Redesigning a minibinder surface against Rpl27a

The target is Rpl27a from Enterocytozoonidae, a protein of the large ribosomal subunit. The sequence used here may be one domain of it.

Target sequence: MIFEKNMIVVMTKGRMASKKAVVLSVIDESYVIVAGINRIPYKVKEHMAEWQKKKAEKFLTFVKRVNVKHLIATRYVLETSLPNIVEGKDISNVAVKSEVNKEANKVLKEVLDSNECAFLFKEMNIKA

The site combines three kinds of surface. Strand residues V10, M11, S18, K20, L71, I72 and A73 supply a largely nonpolar floor with one lysine. Loops add I2, T12, A17, T74, R75, Y76 and the run from K122 to A128, and F119 comes from a helix. The binder is an 88-residue minibinder.

Starting design: GSLRPRYPFFEDDETYEEFERRFREFVREAFERVKGMSEEERIKRLLKESKEFARRFFKTNGIKISERNLLIFNEAWLQEFLAELEQQ

Here is the predicted structure of the unmutated complex.
Amino acid sequence: MIFEKNMIVVMTKGRMASKKAVVLSVIDESYVIVAGINRIPYKVKEHMAEWQKKKAEKFLTFVKRVNVKHLIATRYVLETSLPNIVEGKDISNVAVKSEVNKEANKVLKEVLDSNECAFLFKEMNIKA
Amino acid sequence: GSLRPRYPFFEDDETYEEFERRFREFVREAFERVKGMSEEERIKRLLKESKEFARRFFKTNGIKISERNLLIFNEAWLQEFLAELEQQ
């Protein structure tokens, strides 16, 4: 098993194919839980209405249990260890998964704002 | 840095390490060839050429991969190595 916590990976299957993610936890030899980037903020300036500015600021994430065969590992590992967001949580439960994603969103937004890992937030040109 | 085997469809570490070495060399050379182009044209050219390189390598070594995964793999590696080169 080459996948480890805090490693940056790329999704290869499903609706989120081509999105980048970070390994939150390794379940076993076949499965990991990841927190991924669905949408990053963009800045469009000055003449935008307030609702347009709020839309441009959206930062959307996802949390998913993924078979490692559907991931591409990268050489990047986050230097700052992520908190144990998924510890003791059963993300097969929709409400629990939503709660975990809210926490992942906060943590990943801090990473984005700190410019700690530009690679994680660089979007792929390929559409799934 | 320390690179690890990334793909389950590589049957052995030697083939993966050879791919990594050749792909890295290819990207470095291609990066120099495209320096005079616009950023949009550079990215377009690099994606096309690196995809062709990866496809040939996988075919020569009998590595099975879907076209979609080849494209995702290719861009992920390209972004990784371009970021490395921009730090130099």

In this design, helix 3 of the binder does most of the work. Binder I72 sits among target T12, S18, I72 and I126, binder E75 hydrogen-bonds around target N125 and I126, binder Q79 reaches target K20 and E123, and binder E80 and E84 pair with target R75. A loop near the binder's N-terminus adds R6 and Y7.

Every structure here is a computer model, and every binding effect is a prediction made from such models, not a measurement. Each mutant is compared with the reference, the best design so far. A mutant that ranks higher becomes the reference; otherwise the reference stays.

1. The first mutant carries Y to Q at position 7 and A to V at position 76. It is predicted to bind far better than the starting design and becomes the reference. Binder residue 7, in the loop, lies against target I72 both before and after. Residue 76, in helix 3, changes more: alanine only grazes the target, while valine packs against target V10, T74 and M124. The larger nonpolar side chain probably helps, though the two mutations are not separated.

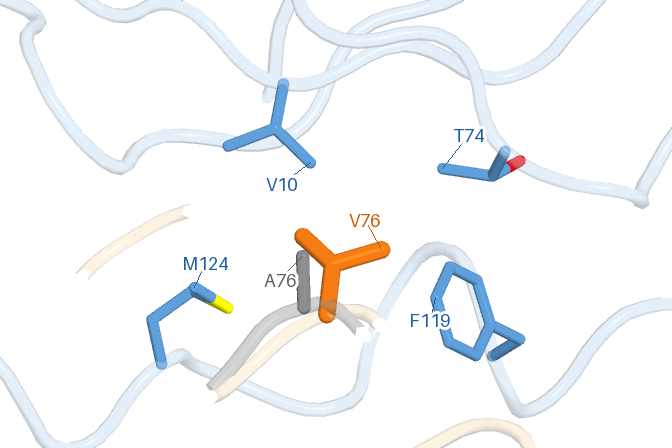
Close-up of A to V at position 76, with the old side chain in gray, the new one in orange and target residues V10, T74, F119 and M124 in blue. In every panel, a dashed line is a polar contact in that particular model; the text follows the consensus of the predictions, so the two can differ.

2. This mutant combines L to K at position 47 with E to K at position 75, and the predicted effect is strongly negative. Binder E75 hydrogen-bonds to the side chain of target N125 and to the backbone of N125 and I126; K75 keeps only packing against M124. K47 moves from target N125 to I126. Reversing the charge at position 75 likely costs the hydrogen bonds, but the whole pose also shifts, which blurs the comparison.

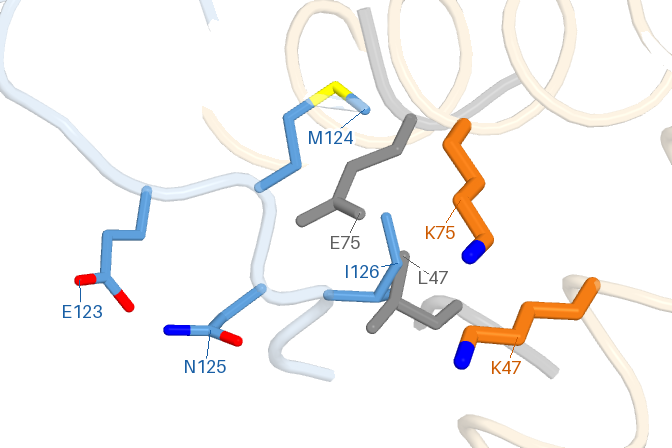
Close-up of L to K at position 47 and E to K at position 75, with target residues E123, M124, N125 and I126.

3. Three mutations come together: R to Q at position 4, Q to V at position 79 and F to E at position 81. The mutant ranks lower than the reference. Binder Q79 hydrogen-bonds to target K20 and to the backbone of E123, and packs against F119 and K122; V79 retains only F119. A nonpolar side chain cannot replace those hydrogen bonds, a likely part of the loss. Q4 makes only light contact near target R75, and residue 81 has no steady contact in either design.

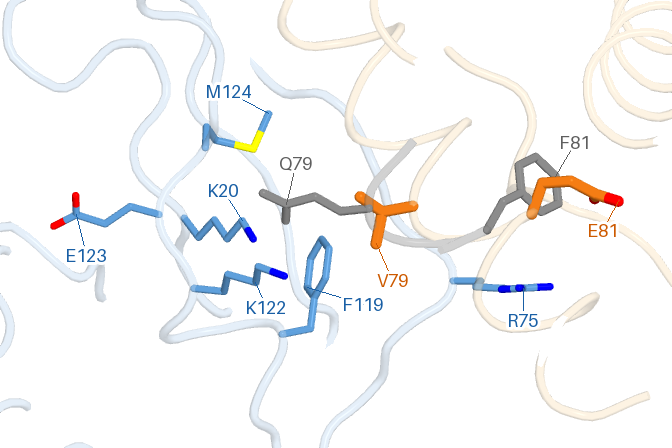
Close-up of Q to V at position 79 and F to E at position 81, with target residues K20, R75, F119, K122, E123 and M124.

4. With L to I at position 47 and F to H at position 81, the mutant is predicted to bind worse. Leucine and isoleucine at position 47, in helix 2, both pack against target N125, and residue 81 touches nothing steadily before or after. The contacts do not explain this result.

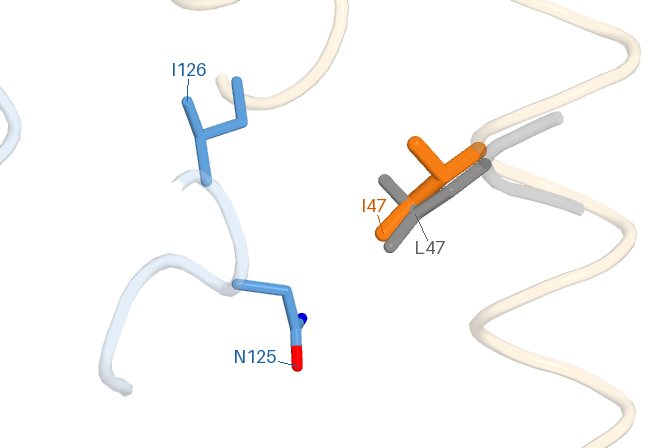
Close-up of L to I at position 47, with target residues N125 and I126.

5. The mutations are R to K at position 4, I to R at position 72 and V to A at position 76; together they are predicted to be severely damaging. In the reference, binder I72 packs against target V10 and T12, and V76 against V10, T74 and M124. The model finds no reliable placement for the mutant, so its new contacts cannot be read. Putting a charge at position 72, in a nonpolar pocket, is a plausible cause, with the smaller residue 76 perhaps adding to it.

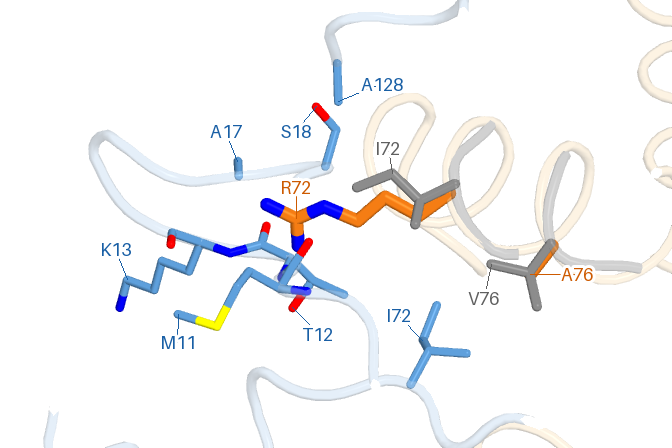
Close-up of I to R at position 72 and V to A at position 76, laid onto the earlier design's pose, with target residues M11, T12, K13, A17, S18, I72 and A128.

6. Here N to Y at position 69 joins Q to Y at position 79 and E to R at position 84. The mutant ranks far lower. Y69 actually gains contacts, packing against target T12 and I72 and hydrogen-bonding to the backbone of target L71. Y79, however, gives up the contacts of Q79 for one hydrogen bond to target N125, and R84 replaces a salt bridge to target R75 with a like charge. That repulsion probably contributes, but no single mutation can be blamed.

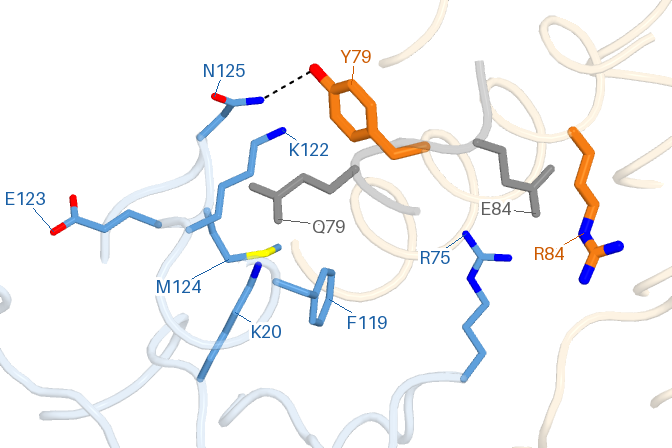
Close-up of Q to Y at position 79 and E to R at position 84, with target residues K20, R75, F119, K122, E123, M124 and N125.

7. G to A at position 1, I to Y at position 43 and V to L at position 76 make up this mutant, which is predicted to be strongly deleterious. L76 touches target V10, I72, T74 and F119 but loses M124. Nearby, binder I72 trades target T12 for I126, and binder L47 leaves N125. The bulkier leucine may disturb its neighbors, so more nonpolar contact at one position does not guarantee a better prediction.

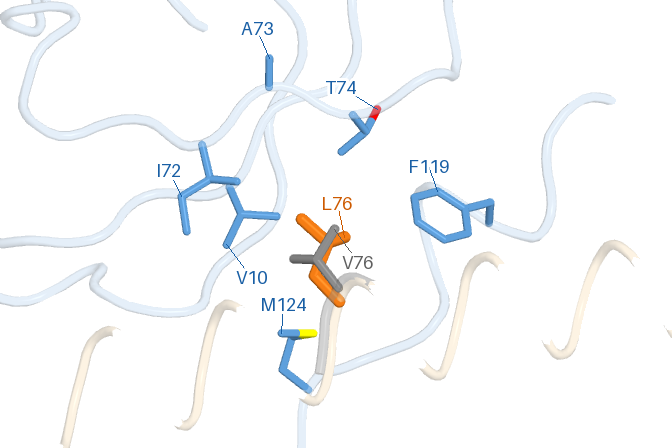
Close-up of V to L at position 76, with target residues V10, I72, A73, T74, F119 and M124.

8. This mutant has E to D at position 75, Q to D at position 79 and A to S at position 83. It is predicted to bind much worse. D75 still hydrogen-bonds to target N125 but no longer reaches I126. D79 gains a salt bridge with target K122 and a hydrogen bond to Y76, yet loses K20 and E123. Aspartate's shorter side chain is a likely reason for the lost reach. Residue 83 barely changes its light contact with Y76.

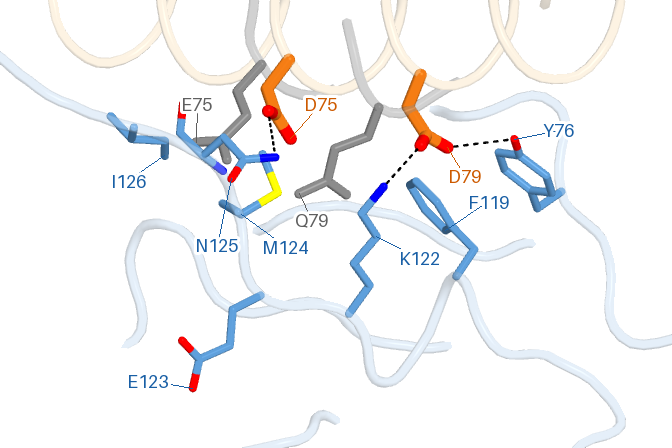
Close-up of E to D at position 75 and Q to D at position 79, with target residues Y76, F119, K122, E123, M124, N125 and I126.

9. Combining R to Y at position 68, V to A at position 76 and E to K at position 80 gives a mutant with a strongly negative predicted effect. In the reference, R68 hydrogen-bonds to the backbone of target T12 and packs against A128, while E80 hydrogen-bonds to the backbone of R75. The mutant's modelled pose is too uncertain to assign contacts. K80 would bring positive charge toward target R75, a possible contributor.

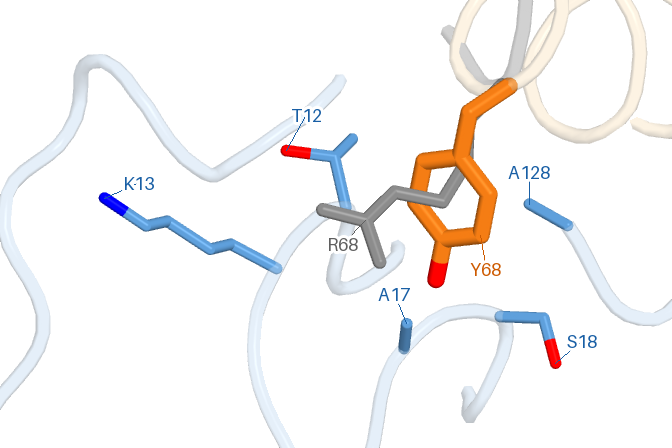
Close-up of R to Y at position 68, laid onto the earlier design's pose, with target residues T12, K13, A17, S18 and A128.

10. R to Q at position 68 and Q to E at position 79 produce a mutant that ranks far lower. Q68 keeps the hydrogen bond to the backbone of target T12 but loses A128. E79 keeps F119 and K122 and adds a salt bridge with K122, while its hydrogen bonds to K20 and the backbone of E123 disappear. The new negative charge may sit poorly near target E123; in any case, the added salt bridge does not rescue the prediction.

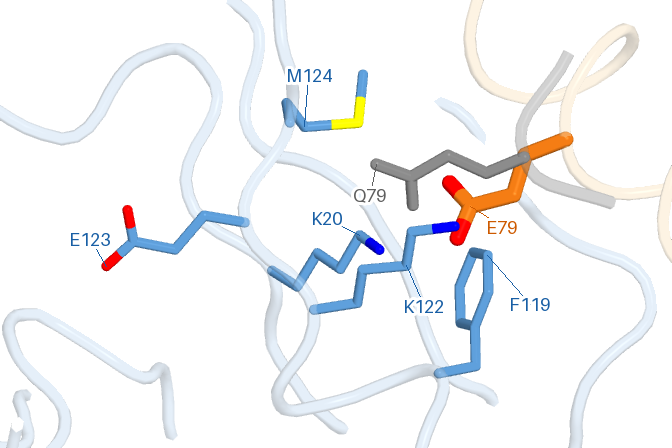
Close-up of Q to E at position 79, with target residues K20, F119, K122, E123 and M124.

11. The next mutant contains R to D at position 4, F to W at position 73 and E to W at position 75, and is predicted to be highly damaging. Its pose is not reliable enough to compare contacts. What is at stake is clear from the reference: E75 holds target N125 and I126 through hydrogen bonds. Tryptophan has no negative charge and is much larger, so it is probably a poor substitute there.

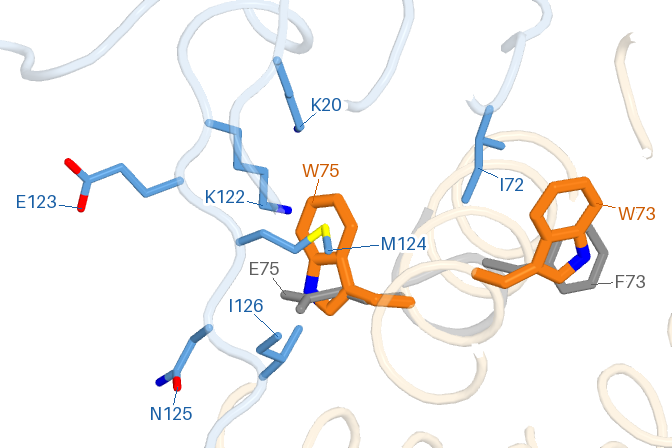
Close-up of F to W at position 73 and E to W at position 75, with target residues K20, I72, K122, E123, M124, N125 and I126.

12. E to K at position 11, L to A at position 71 and W to R at position 77 are predicted to be advantageous together, and this mutant becomes the reference. Residue 11 has no steady contact with either side chain, and A71 still packs against target I126 despite its smaller size. The clearest gain is at position 77, where tryptophan touches nothing steadily and R77 hydrogen-bonds to the backbone of target A73. This polar contact may help, although the mutations are not tested apart.

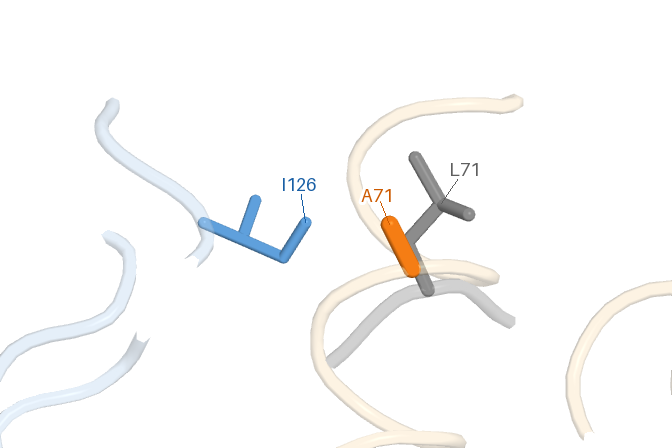
Close-up of L to A at position 71, with target residue I126.

13. R to H at position 68 comes with E to R at position 75, and the mutant is predicted to bind far worse. H68 gains a hydrogen bond to the backbone of target T12, where R68 makes only light contacts. R75 loses every hydrogen bond of E75 and keeps only M124. As with lysine at this position, the reversed charge is the likelier problem, but the pose shifts again.

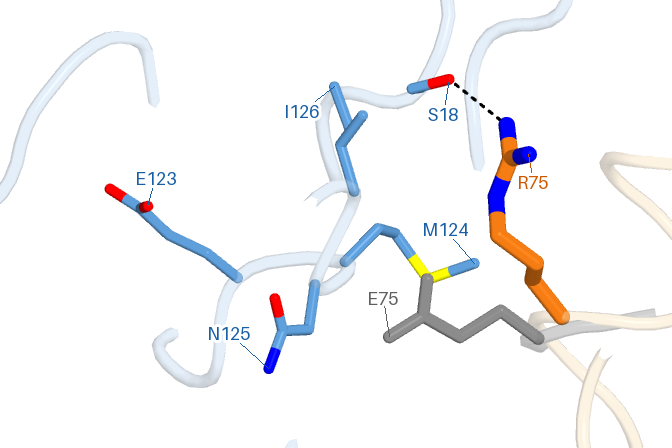
Close-up of E to R at position 75, with target residues S18, E123, M124, N125 and I126.

14. K to L at position 51, R to H at position 68 and N to T at position 69 form a mutant that ranks higher and becomes the reference. L51, like K51, has no steady contact. H68 now packs against target A128, and T69 packs against T12, which N69 only brushes. Binder P5 also gains target A73 and T74. The smaller histidine may settle better beside A128, but credit belongs to the group.

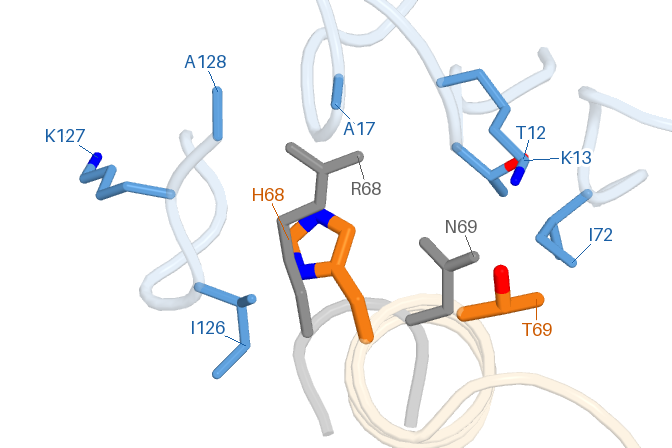
Close-up of R to H at position 68 and N to T at position 69, with target residues T12, K13, A17, I72, I126, K127 and A128.

15. L to S at position 3, Q to L at position 7 and H to R at position 68 are together predicted to be deleterious. Q7 packs against target I72, but L7 has no steady contact, so greater nonpolar character alone does not secure this position. R68 spreads over light contacts with T12, G14, A17 and A128 in place of firm packing against A128. Binder F9 also loses target I72.

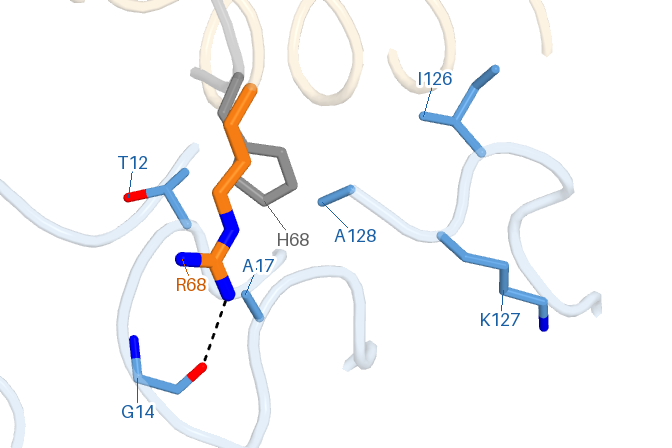
Close-up of H to R at position 68, with target residues T12, G14, A17, I126, K127 and A128.

16. Two acidic residues are replaced: E to A at position 80 and E to M at position 84. The mutant ranks lower. E80 packs against target T74, R75 and F119 and hydrogen-bonds to the backbone of R75; A80 has only Y76. M84 cannot form the salt bridge that E84 makes with R75. Losing negative charge beside this arginine is a reasonable explanation.

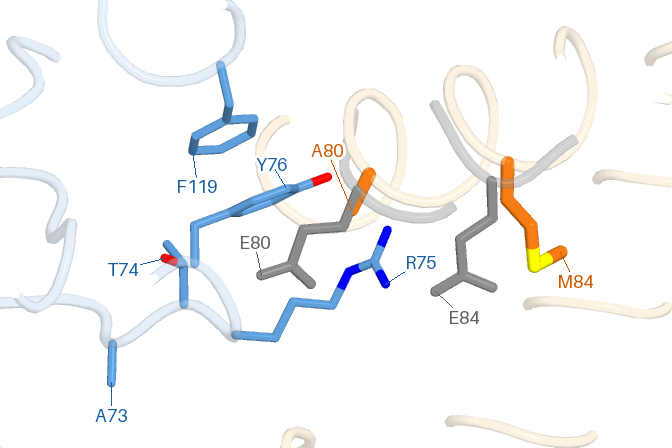
Close-up of E to A at position 80 and E to M at position 84, with target residues A73, T74, R75, Y76 and F119.

17. L to V at position 3 and Q to E at position 79 give a mutant predicted to bind worse. Residue 3 has no steady contact in either form. E79 forms a salt bridge with target K20 and still packs against F119 and K122, but loses the hydrogen bond to the backbone of E123. Again, glutamate's charge may be unwelcome near E123.

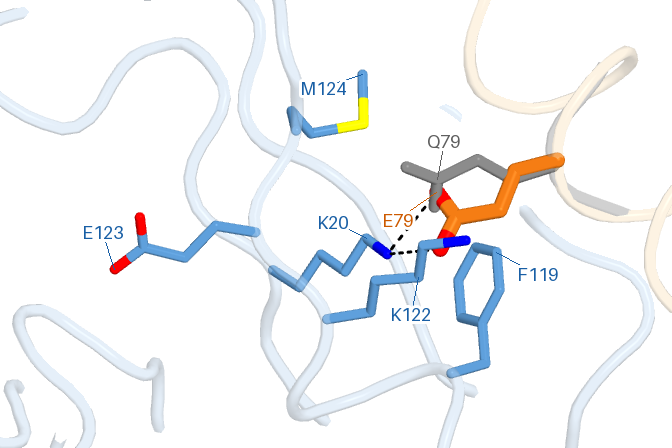
Close-up of Q to E at position 79, with target residues K20, F119, K122, E123 and M124.

18. The mutations are H to N at position 68 and Q to Y at position 79, and the predicted effect is negative. N68 hydrogen-bonds to the backbone of target T12 but gives up A128. Y79 packs against Y76, F119 and K122, yet both hydrogen bonds of Q79, to K20 and to the backbone of E123, are gone. Aromatic bulk does not seem to make up for them.

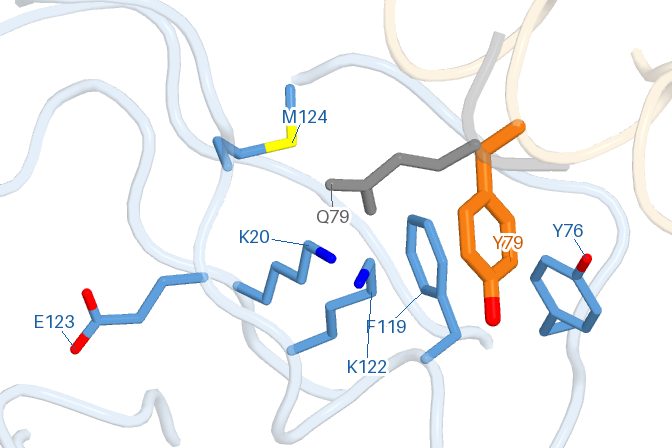
Close-up of Q to Y at position 79, with target residues K20, Y76, F119, K122, E123 and M124.

The best design overall is the mutant from paragraph 14, predicted to bind far better than the starting design. It differs from the start at positions 7, 11, 51, 68, 69, 71, 76 and 77.

Final design: GSLRPRQPFFKDDETYEEFERRFREFVREAFERVKGMSEEERIKRLLKESLEFARRFFKTNGIKISEHTLAIFNEVRLQEFLAELEQQ

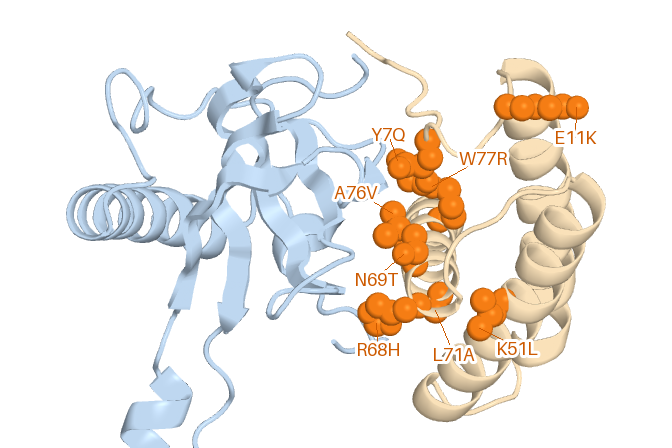
The whole final complex, with the target in pale blue, the binder in pale orange and the side chains that differ from the start as orange spheres.

The predictions favor a binder helix that sets a nonpolar center between polar anchors. At the center, position 72 suits isoleucine, facing target V10, T12, S18 and M124, and position 76 suits valine; alanine and leucine at 76 appear only in mutants that rank lower or in the start. Position 75 calls for glutamate, which holds target N125 and I126: aspartate, lysine, arginine and tryptophan all occur in mutants predicted to be much worse. Position 79 favors glutamine, neutral and able to hydrogen-bond to both K20 and E123, over valine, tyrosine, aspartate or glutamate. Positions 80 and 84 favor glutamate beside target R75, and positive charge there is best avoided.

Other preferences are less certain. Histidine at 68, threonine at 69 and arginine at 77 are reasonable choices, but each arrives with other mutations. Leucine at 47 outranks isoleucine and lysine, also in mixed company. Nearly every lesson carries that caution, because no mutation is tested alone. The broader lesson is that a new salt bridge or a larger nonpolar side chain is not enough if it costs the hydrogen bonds and packing already in place.